# Mutating an antibody Fv against an Rrf2 family regulator

The target is an Rrf2 family transcriptional regulator from a Bacteroidota bacterium: MRLSKTSEYALRVLSFMINSDMQVFSAKYLIETLGVPDKYLRKLMTDLSKNGFIRSMQGRDGGYTFAKNANKIYISQVIEAVEGMDRYKGCIMGFGECSDDNPCSLHENYAPIKDQLINFLSTTAISELKSTNVLKF

The starting Fv, numbered sequentially along each chain, is: VH: EVKLVESGEGLVKPGGSLKLSCAASGFTFSDYWMSWVRQTPEKRLDWVAYIFFDGKKSYYADTVKGRFTISRDNARNTLYLQMSSLKSEDTAMYYCTRLDFLDQDLVFDVWGTGTTVTVSS VL: DIVMTQSQKFMSTSVGDRVSVTCKASQNVEKYVAWYQQKSGQSPKVVIYSASKRFSGVPDRFTGSGSGTDFTLTISNVQSEDLAEYFCHQSYTFLLTFGGGTKLEIK

Predicted complex (target, then binder):
Amino acid sequence: MRLSKTSEYALRVLSFMINSDMQVFSAKYLIETLGVPDKYLRKLMTDLSKNGFIRSMQGRDGGYTFAKNANKIYISQVIEAVEGMDRYKGCIMGFGECSDDNPCSLHENYAPIKDQLINFLSTTAISELKSTNVLKF
Amino acid sequence: EVKLVESGEGLVKPGGSLKLSCAASGFTFSDYWMSWVRQTPEKRLDWVAYIFFDGKKSYYADTVKGRFTISRDNARNTLYLQMSSLKSEDTAMYYCTRLDFLDQDLVFDVWGTGTTVTVSS
Amino acid sequence: DIVMTQSQKFMSTSVGDRVSVTCKASQNVEKYVAWYQQKSGQSPKVVIYSASKRFSGVPDRFTGSGSGTDFTLTISNVQSEDLAEYFCHQSYTFLLTFGGGTKLEIK
């Protein structure tokens, strides 16, 4: 399973913010430090702000900051905010759609694994990224 | 019930020091920014300082910067204000407040009952 | 620092009337304005946030309006319990500031 580029960038930006000594980040600083294109960063921060995770604060010391404690923001919520969770609810390996009408031979065995993956994403707070520099699942 | 209770009231001479405490209950303390707001004898509200969720970043009004230190102990659900080099203009009722982000606005959504600091010679 | 100016220190009105409290910001603060009500002997409490949104439990006779620099708290059908001081506040910057307050008296 692989995150989309949108979700990958979101988690990389958030991981950097969580692991930094700084608490407030300008758009310029994030773009220059992480190499994230301005357009992607601004859309990401807009999406996260709409969900109450980030606030843009203005003024000389302004920038982006967390508007909710990172230990209450779950990975699935970030994915939902920036792209939606639909791609993680289907068949994992491109067997087409393993649905009620088209089960593959692996469907019965795979469903528990998919449920565990969704549960992991839904119960793992982004604060868990604090001790690592790697964004993978 | 969400509740904030301040303590540490006192009468202090100019140049003196005082530490205020605020006990929080009824909510997950570490989920909120916390702040001190004071009300002068003239009834003016002055924001004093606030502190982020984990205590790593604080902001101060220019009038108290360098003299006051806000801190928090998340294990004890307690907010603090260490005041030093006190001046007569620091005389006020000091409120412990909870800050919350409502529709991206930063709002003082819970207030304590206040504690009095008097600075006079 | 952003100065929030409430030019009227005192206002007098009667039950059933409509009253408006104004607040002017020294620069554009977008919609990051809240209004606080403080009754005598009590701590302040928020009534309006984001310029126009009512806080939970606030009667619909309280309305907020404005954006940018000019903001208004309007109380329609004023009740005796609306006797209070009203403060505007901005959170556009990290350095938070209140208005000077407007004391509403109910005759």
């Amino acid at each position: 399973m692989r995150l989309s580029k949108t979700s990958e960038y979101a988690l990389r930006v958030l991981s950097f913010m969580i692991n930094s000594d700084m608490q407030v980040f300008s758009a310029k600083y994030l773009i220059e430090t992480l190499g994230v294109p301005d357009k992607y960063l601004r859309k990401l921060m807009t999406d996260l702000s709409k969900n109450g995770f980030i606030r843009s604060m203005q003024g000389r010391d302004g920038g982006y900051t967390f508007a909710k404690n990172a230990n209450k923001i779950y990975i699935s919520q970030v994915i939902e905010a920036v792209e939606g969770m639909d791609r993680y609810k289907g068949c994992i390996m491109g067997f087409g759609e393993c649905s009620d009408d088209n089960p593959c031979s692996l469907h019965e065995n795979y469903a528990p694994i998919k449920d565990q993956l969704i549960n992991f994403l839904s119960t793992t707070a982004i604060s868990e990224l604090k001790s690592t520099n790697v964004l993978k699942f | 019930e969400v509740k904030l209770v301040e303590s540490g009231e006192g009468l202090v001479k100019p140049g003196g020091s005082l530490k205020l405490s605020c006990a929080a209950s009824g909510f997950t303390f570490s989920d909120y920014w916390m702040s001190w707001v004071r009300q002068t004898p003239e009834k003016r509200l002055d924001w004093v300082a606030y502190i982020f969720f984990d205590g790593k970043k604080s902001y101060y009004a220019d009038t108290v910067k360098g003299r006051f230190t806000i801190s928090r102990d998340n294990a004890r659900n307690t907010l603090y204000l260490q005041m030093s080099s006190l001046k007569s203009e620091d005389t006020a009722m000091y409120y412990c407040t909870r800050l919350d982000f409502l529709d991206q606005d930063l709002v003082f959504d819970v207030w304590g009952t206040g504690t009095t600091v008097t600075v006079s010679s | 620092d952003i100065v929030m100016t409430q030019s009227q220190k005192f206002m007098s009105t009667s039950v059933g009337d409509r009253v408006s409290v104004t607040c002017k910001a020294s620069q554009n603060v977008e919609k990051y304005v809240a209004w606080y009500q403080q009754k005598s002997g009590q701590s302040p409490k928020v009534v309006i946030y984001s310029a126009s949104k009512r806080f939970s439990g606030v009667p619909d006779r309280f309305t907020g309006s404005g954006s940018g620099t000019d903001f208004t708290l309007t109380i329609s059908n004023v009740q005796s319990e609306d006797l209070a001081e009203y403060f505007c506040h901005q959170s556009y910057t990290f350095l938070l500031t209140f208005g000077g307050g407007t004391k509403l008296e109910i005759k």

All structures and binding outcomes here come from computational prediction, not measurement.

## VH F53S

Assume VH F53S is introduced into the starting design. Is binding predicted to drop?

Yes, sharply. In CDR-H2, F53 lies against target F66, A67, K68 and N69, where a strand runs into a loop. Serine probably leaves too much of that surface uncovered, and the variant cannot be placed reliably.

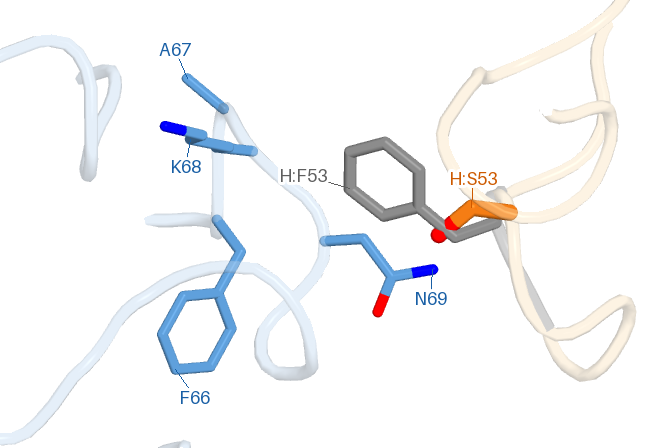
VH F53S is overlaid on the earlier pose near target F66, A67, K68 and N69, with the old side chain gray, the new orange and the target blue. In every panel, a dashed line is a polar contact in that particular model; some don't hold up in repeat predictions, and the text doesn't count them.

## VH S30T/K57S

If you try VH S30T/K57S, what would you anticipate for binding?

Essentially no predicted change. Position 30 in CDR-H1 hydrogen-bonds to target N69 through its backbone, which threonine does equally. In CDR-H2, S57 touches target Q23 as lysine does, so the charge seems dispensable. The starting design remains the running best.

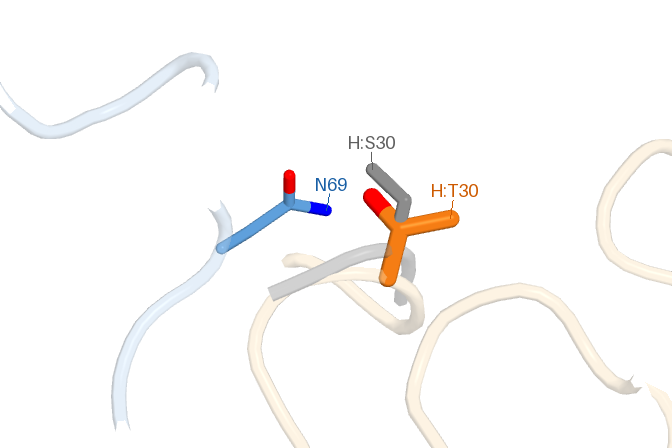
VH S30T is shown beside target N69.

## VH F52L/D54L

Does the VH F52L/D54L variant gain or lose affinity relative to the running best?

It is predicted to lose a great deal. In CDR-H2, F52 rests on target Q23 and V24, while D54 only grazes Q23. The variant has no dependable placement. Losing the ring may be responsible, but the two mutations cannot be separated.

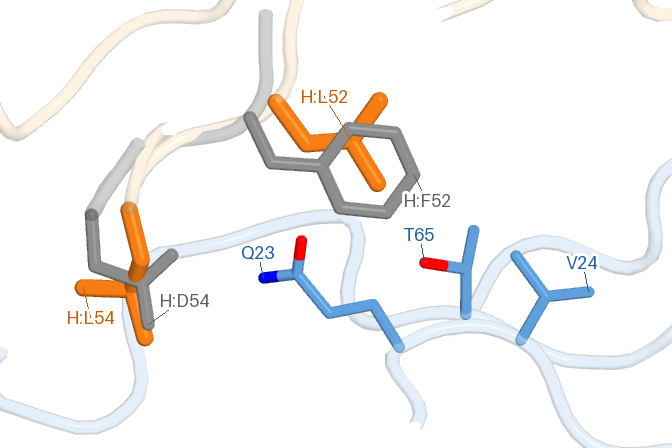
VH F52L/D54L is shown with target Q23, V24 and T65.

## VL Y32T

Suppose VL Y32T is made. Is binding expected to weaken?

Yes, greatly. Y32 in CDR-L1 lies against R55 on a target strand, and aromatic rings are good partners for arginine's flat, charged end. Threonine is probably too short to substitute, and no trustworthy complex emerges.

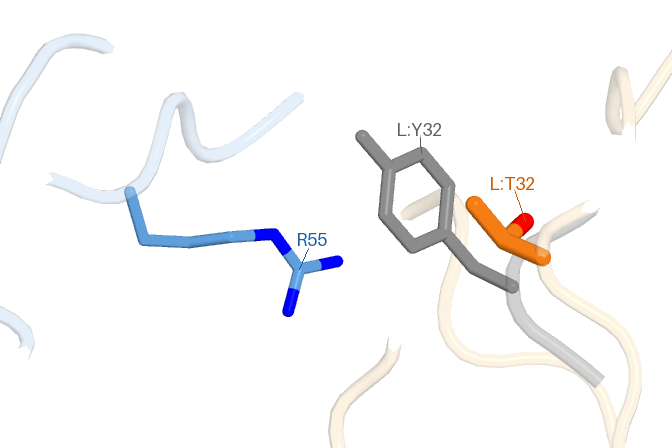
VL Y32T appears next to target R55.

## VH F53L with VL S91L

What would you expect from combining VH F53L with VL S91L?

A steep predicted decline. VH F53 covers target F66 through N69, and VL S91 in CDR-L3 makes a backbone hydrogen bond to target R55. The variant's position is unresolved. Leucine might fit poorly at the first site, crowd the second, or both.

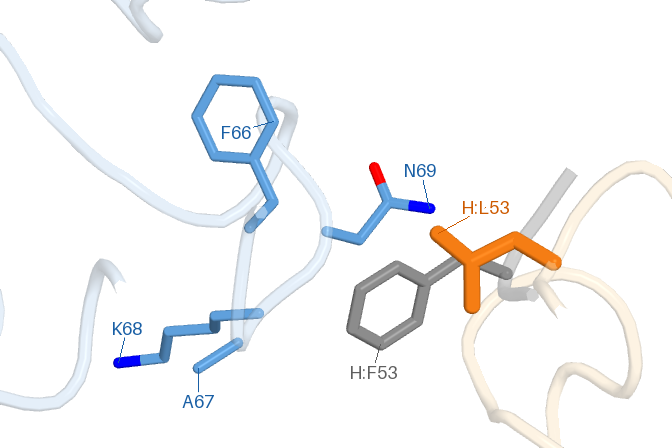
VH F53L is shown with target F66, A67, K68 and N69.

## VH F53M

Does VH F53M gain or lose affinity against the running best?

It loses heavily in the prediction, with no reliable binding arrangement. Methionine is hydrophobic and fairly large, yet fares as serine does. Target F66 through N69 therefore seems to favor phenylalanine's broad, rigid shape over hydrophobicity alone.

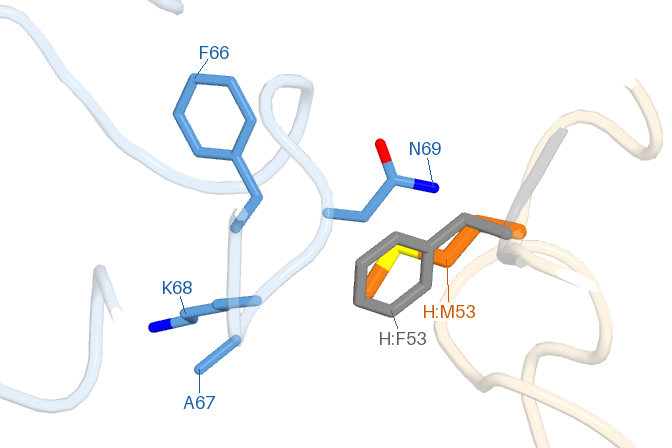
VH F53M is overlaid on the earlier pose beside target F66, A67, K68 and N69.

## VL T93I

Assume VL T93I is introduced. Is binding predicted to drop?

No, it is predicted to stay level. Both threonine and isoleucine at this CDR-L3 position touch Q58 in a target loop. Their similar branched shapes seem sufficient, with or without a hydroxyl. The mutation is not kept.

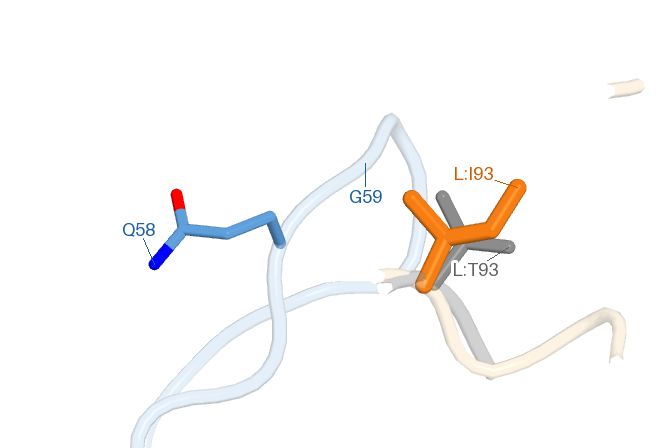
VL T93I is drawn with target Q58 and G59.

## VH Q104Y

If you try VH Q104Y, what outcome would you anticipate?

A large decline in predicted binding. Q104 in CDR-H3 meets S49 on a target helix and forms a backbone hydrogen bond to target R55. A bulky, rigid tyrosine may not fit where glutamine does, and the variant finds no convincing position.

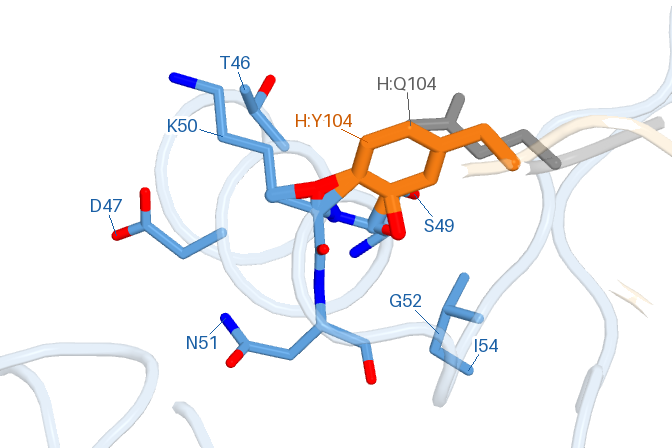
VH Q104Y is shown among target T46, D47, S49, K50, N51, G52 and I54.

## VH D54Y

Does the VH D54Y variant gain or lose affinity relative to the running best?

It gains predicted affinity. Aspartate only brushes target Q23, whereas tyrosine lies against target N69 and hydrogen-bonds to it. Its reach and polar tip plausibly suit this loop. VH Y59 also gains a hydrogen bond to the backbone of target D61. This variant becomes the running best.

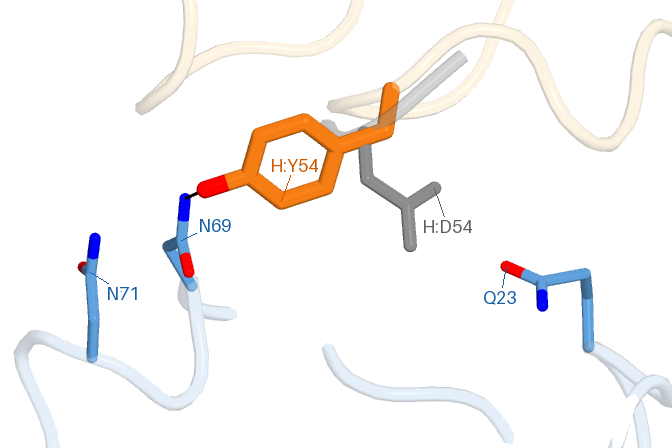
VH D54Y appears with target Q23, N69 and N71.

## VH F101L/D105N

Suppose VH F101L/D105N is added. Is binding expected to fall?

Yes, steeply. In CDR-H3, F101 presses against target R55 and A67, while D105 has marginal contact with R55. Removing both a ring and a negative charge near this arginine could be costly, though neither is tested alone. The variant cannot be positioned with confidence.

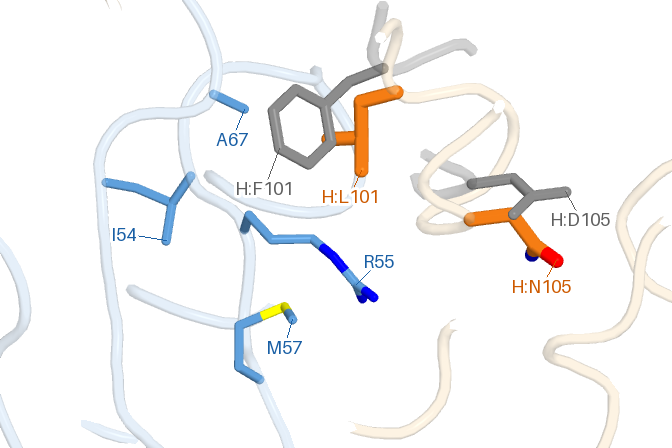
VH F101L/D105N is shown with target I54, R55, M57 and A67.

## VH Y54N

What would you anticipate from VH Y54N?

A decline in predicted binding. Asparagine hydrogen-bonds to target Q23 but gives up tyrosine's packing and hydrogen bond with target N69. Like aspartate, it seems too short to engage N69, so Y54 stays.

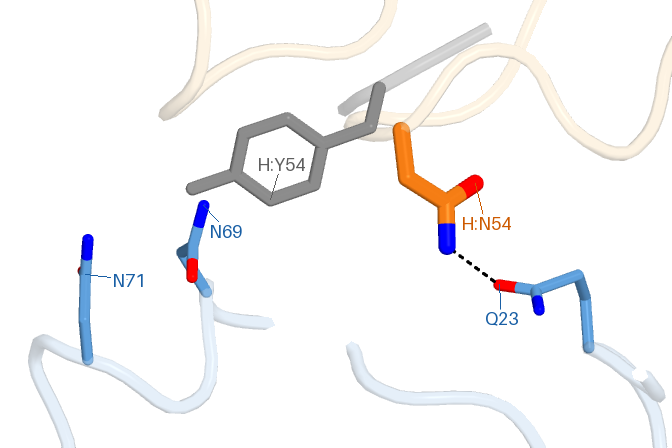
VH Y54N is drawn with target Q23, N69 and N71.

## VL Y92G

Does VL Y92G gain or lose affinity against the running best?

Neither, according to the prediction. Glycine loses the ring's contact with target Q58 but preserves the hydrogen bond between their backbones, which may be what matters at this CDR-L3 position. Elsewhere, VL E30 gains a hydrogen bond to Q58, while VH D62 loses its salt bridge with target R60. Y92 is retained.

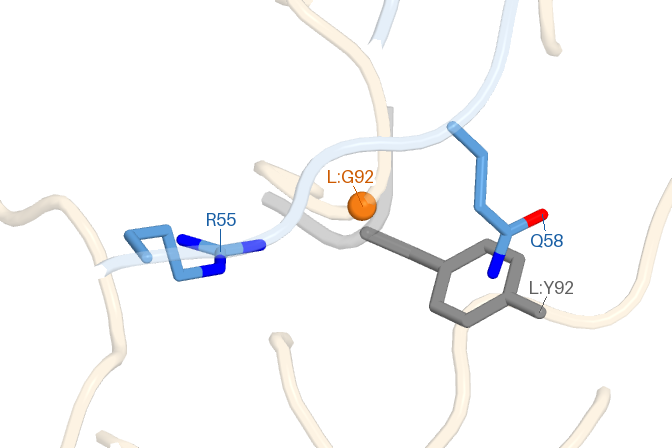
VL Y92G is shown beside target R55 and Q58.

## VH F53H/F101S

Assume VH F53H/F101S is introduced. Is binding predicted to drop?

Yes, by a wide margin, and the modelled complex becomes unreliable. In the running best, F53 contacts target F66, K68 and N69, and F101 contacts target R55 and A67. Both replacements are smaller and more polar, so lost packing at either site could be responsible.

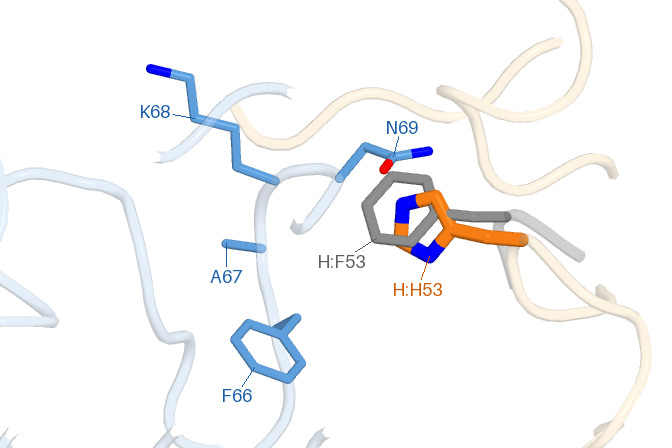
VH F53H appears with target F66, A67, K68 and N69.

## VH W33V/K56Q

If you try VH W33V/K56Q, what would you expect?

A large predicted decline, with no credible placement. W33 in CDR-H1 rests on T65 in a target strand. K56 in CDR-H2 touches target Q23 and sits near the like charge of target K130. Glutamine should remove that repulsion, so tryptophan's lost bulk is the likelier cause, though this is not isolated.

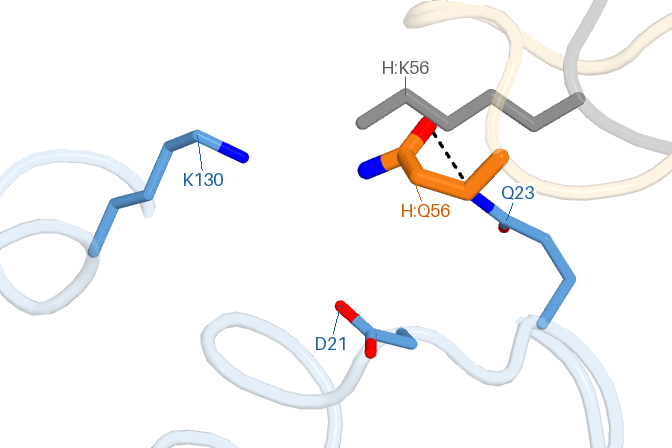
VH K56Q is shown with target D21, Q23 and K130.

## VH K56G with VL L95Y

Does VH K56G with VL L95Y gain or lose affinity relative to the running best?

It is predicted to gain substantially. Glycine keeps only faint contact with target Q23 and removes the positive charge near target K130. In CDR-L3, L95 has no consistent target contact, whereas tyrosine lies against target R60 and D61 and hydrogen-bonds to D61. Hydrogen bonds also appear from VH D31 to target N69 and from VH Y54 to target N71. Less repulsion and added contact may both help, but their shares are unknown. Both mutations are kept.

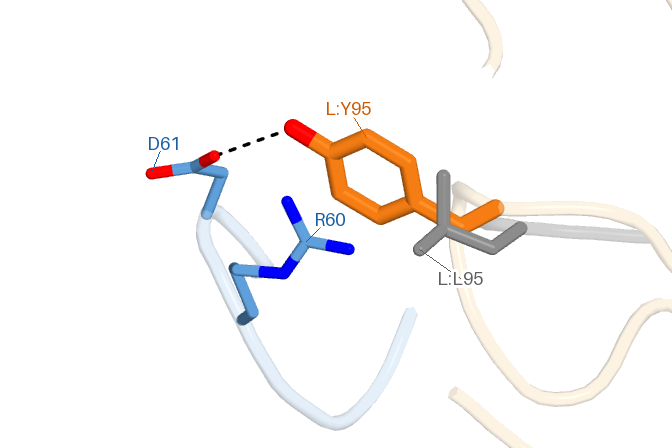
VL L95Y is shown beside target R60 and D61.

## The resulting design

The overall best carries VH D54Y/K56G and VL L95Y, and is predicted to bind far better than the start, with a confidently modelled interface: VH: EVKLVESGEGLVKPGGSLKLSCAASGFTFSDYWMSWVRQTPEKRLDWVAYIFFYGGKSYYADTVKGRFTISRDNARNTLYLQMSSLKSEDTAMYYCTRLDFLDQDLVFDVWGTGTTVTVSS VL: DIVMTQSQKFMSTSVGDRVSVTCKASQNVEKYVAWYQQKSGQSPKVVIYSASKRFSGVPDRFTGSGSGTDFTLTISNVQSEDLAEYFCHQSYTFYLTFGGGTKLEIK

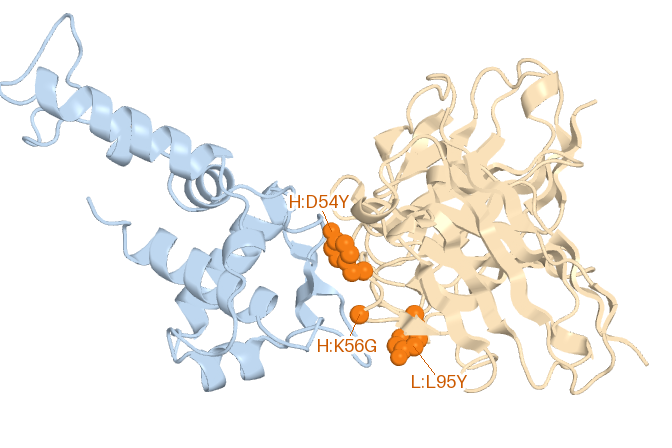
The final complex shows the target in pale blue, the binder in pale orange and the side chains that differ from the start as orange spheres.

## What this target wants from a binder

The predictions favor aromatic side chains over the target's strands and neighboring loops, most clearly VH F53 against target F66 through N69 and VL Y32 against target R55. Paired mutations suggest, less firmly, keeping VH W33, F52 and F101. VL F94 touches target V24, M57, D61, G62 and T65, but is untested.

Polar target loops appear to suit tyrosine, which both packs and hydrogen-bonds: VH Y54 at N69 and N71, and probably VL Y95 at R60 and D61. In the final model, VH D31 forms a salt bridge with target K72, and VH D62 and VL D1 do so with target R60.

VH 30 and 57 and VL 92 and 93 tolerate the replacements tried. The predictions argue against shrinking the main aromatic contacts, a short polar residue at VH 54, replacing VH Q104 with bulky tyrosine and, tentatively, a positive charge at VH 56 near target K130.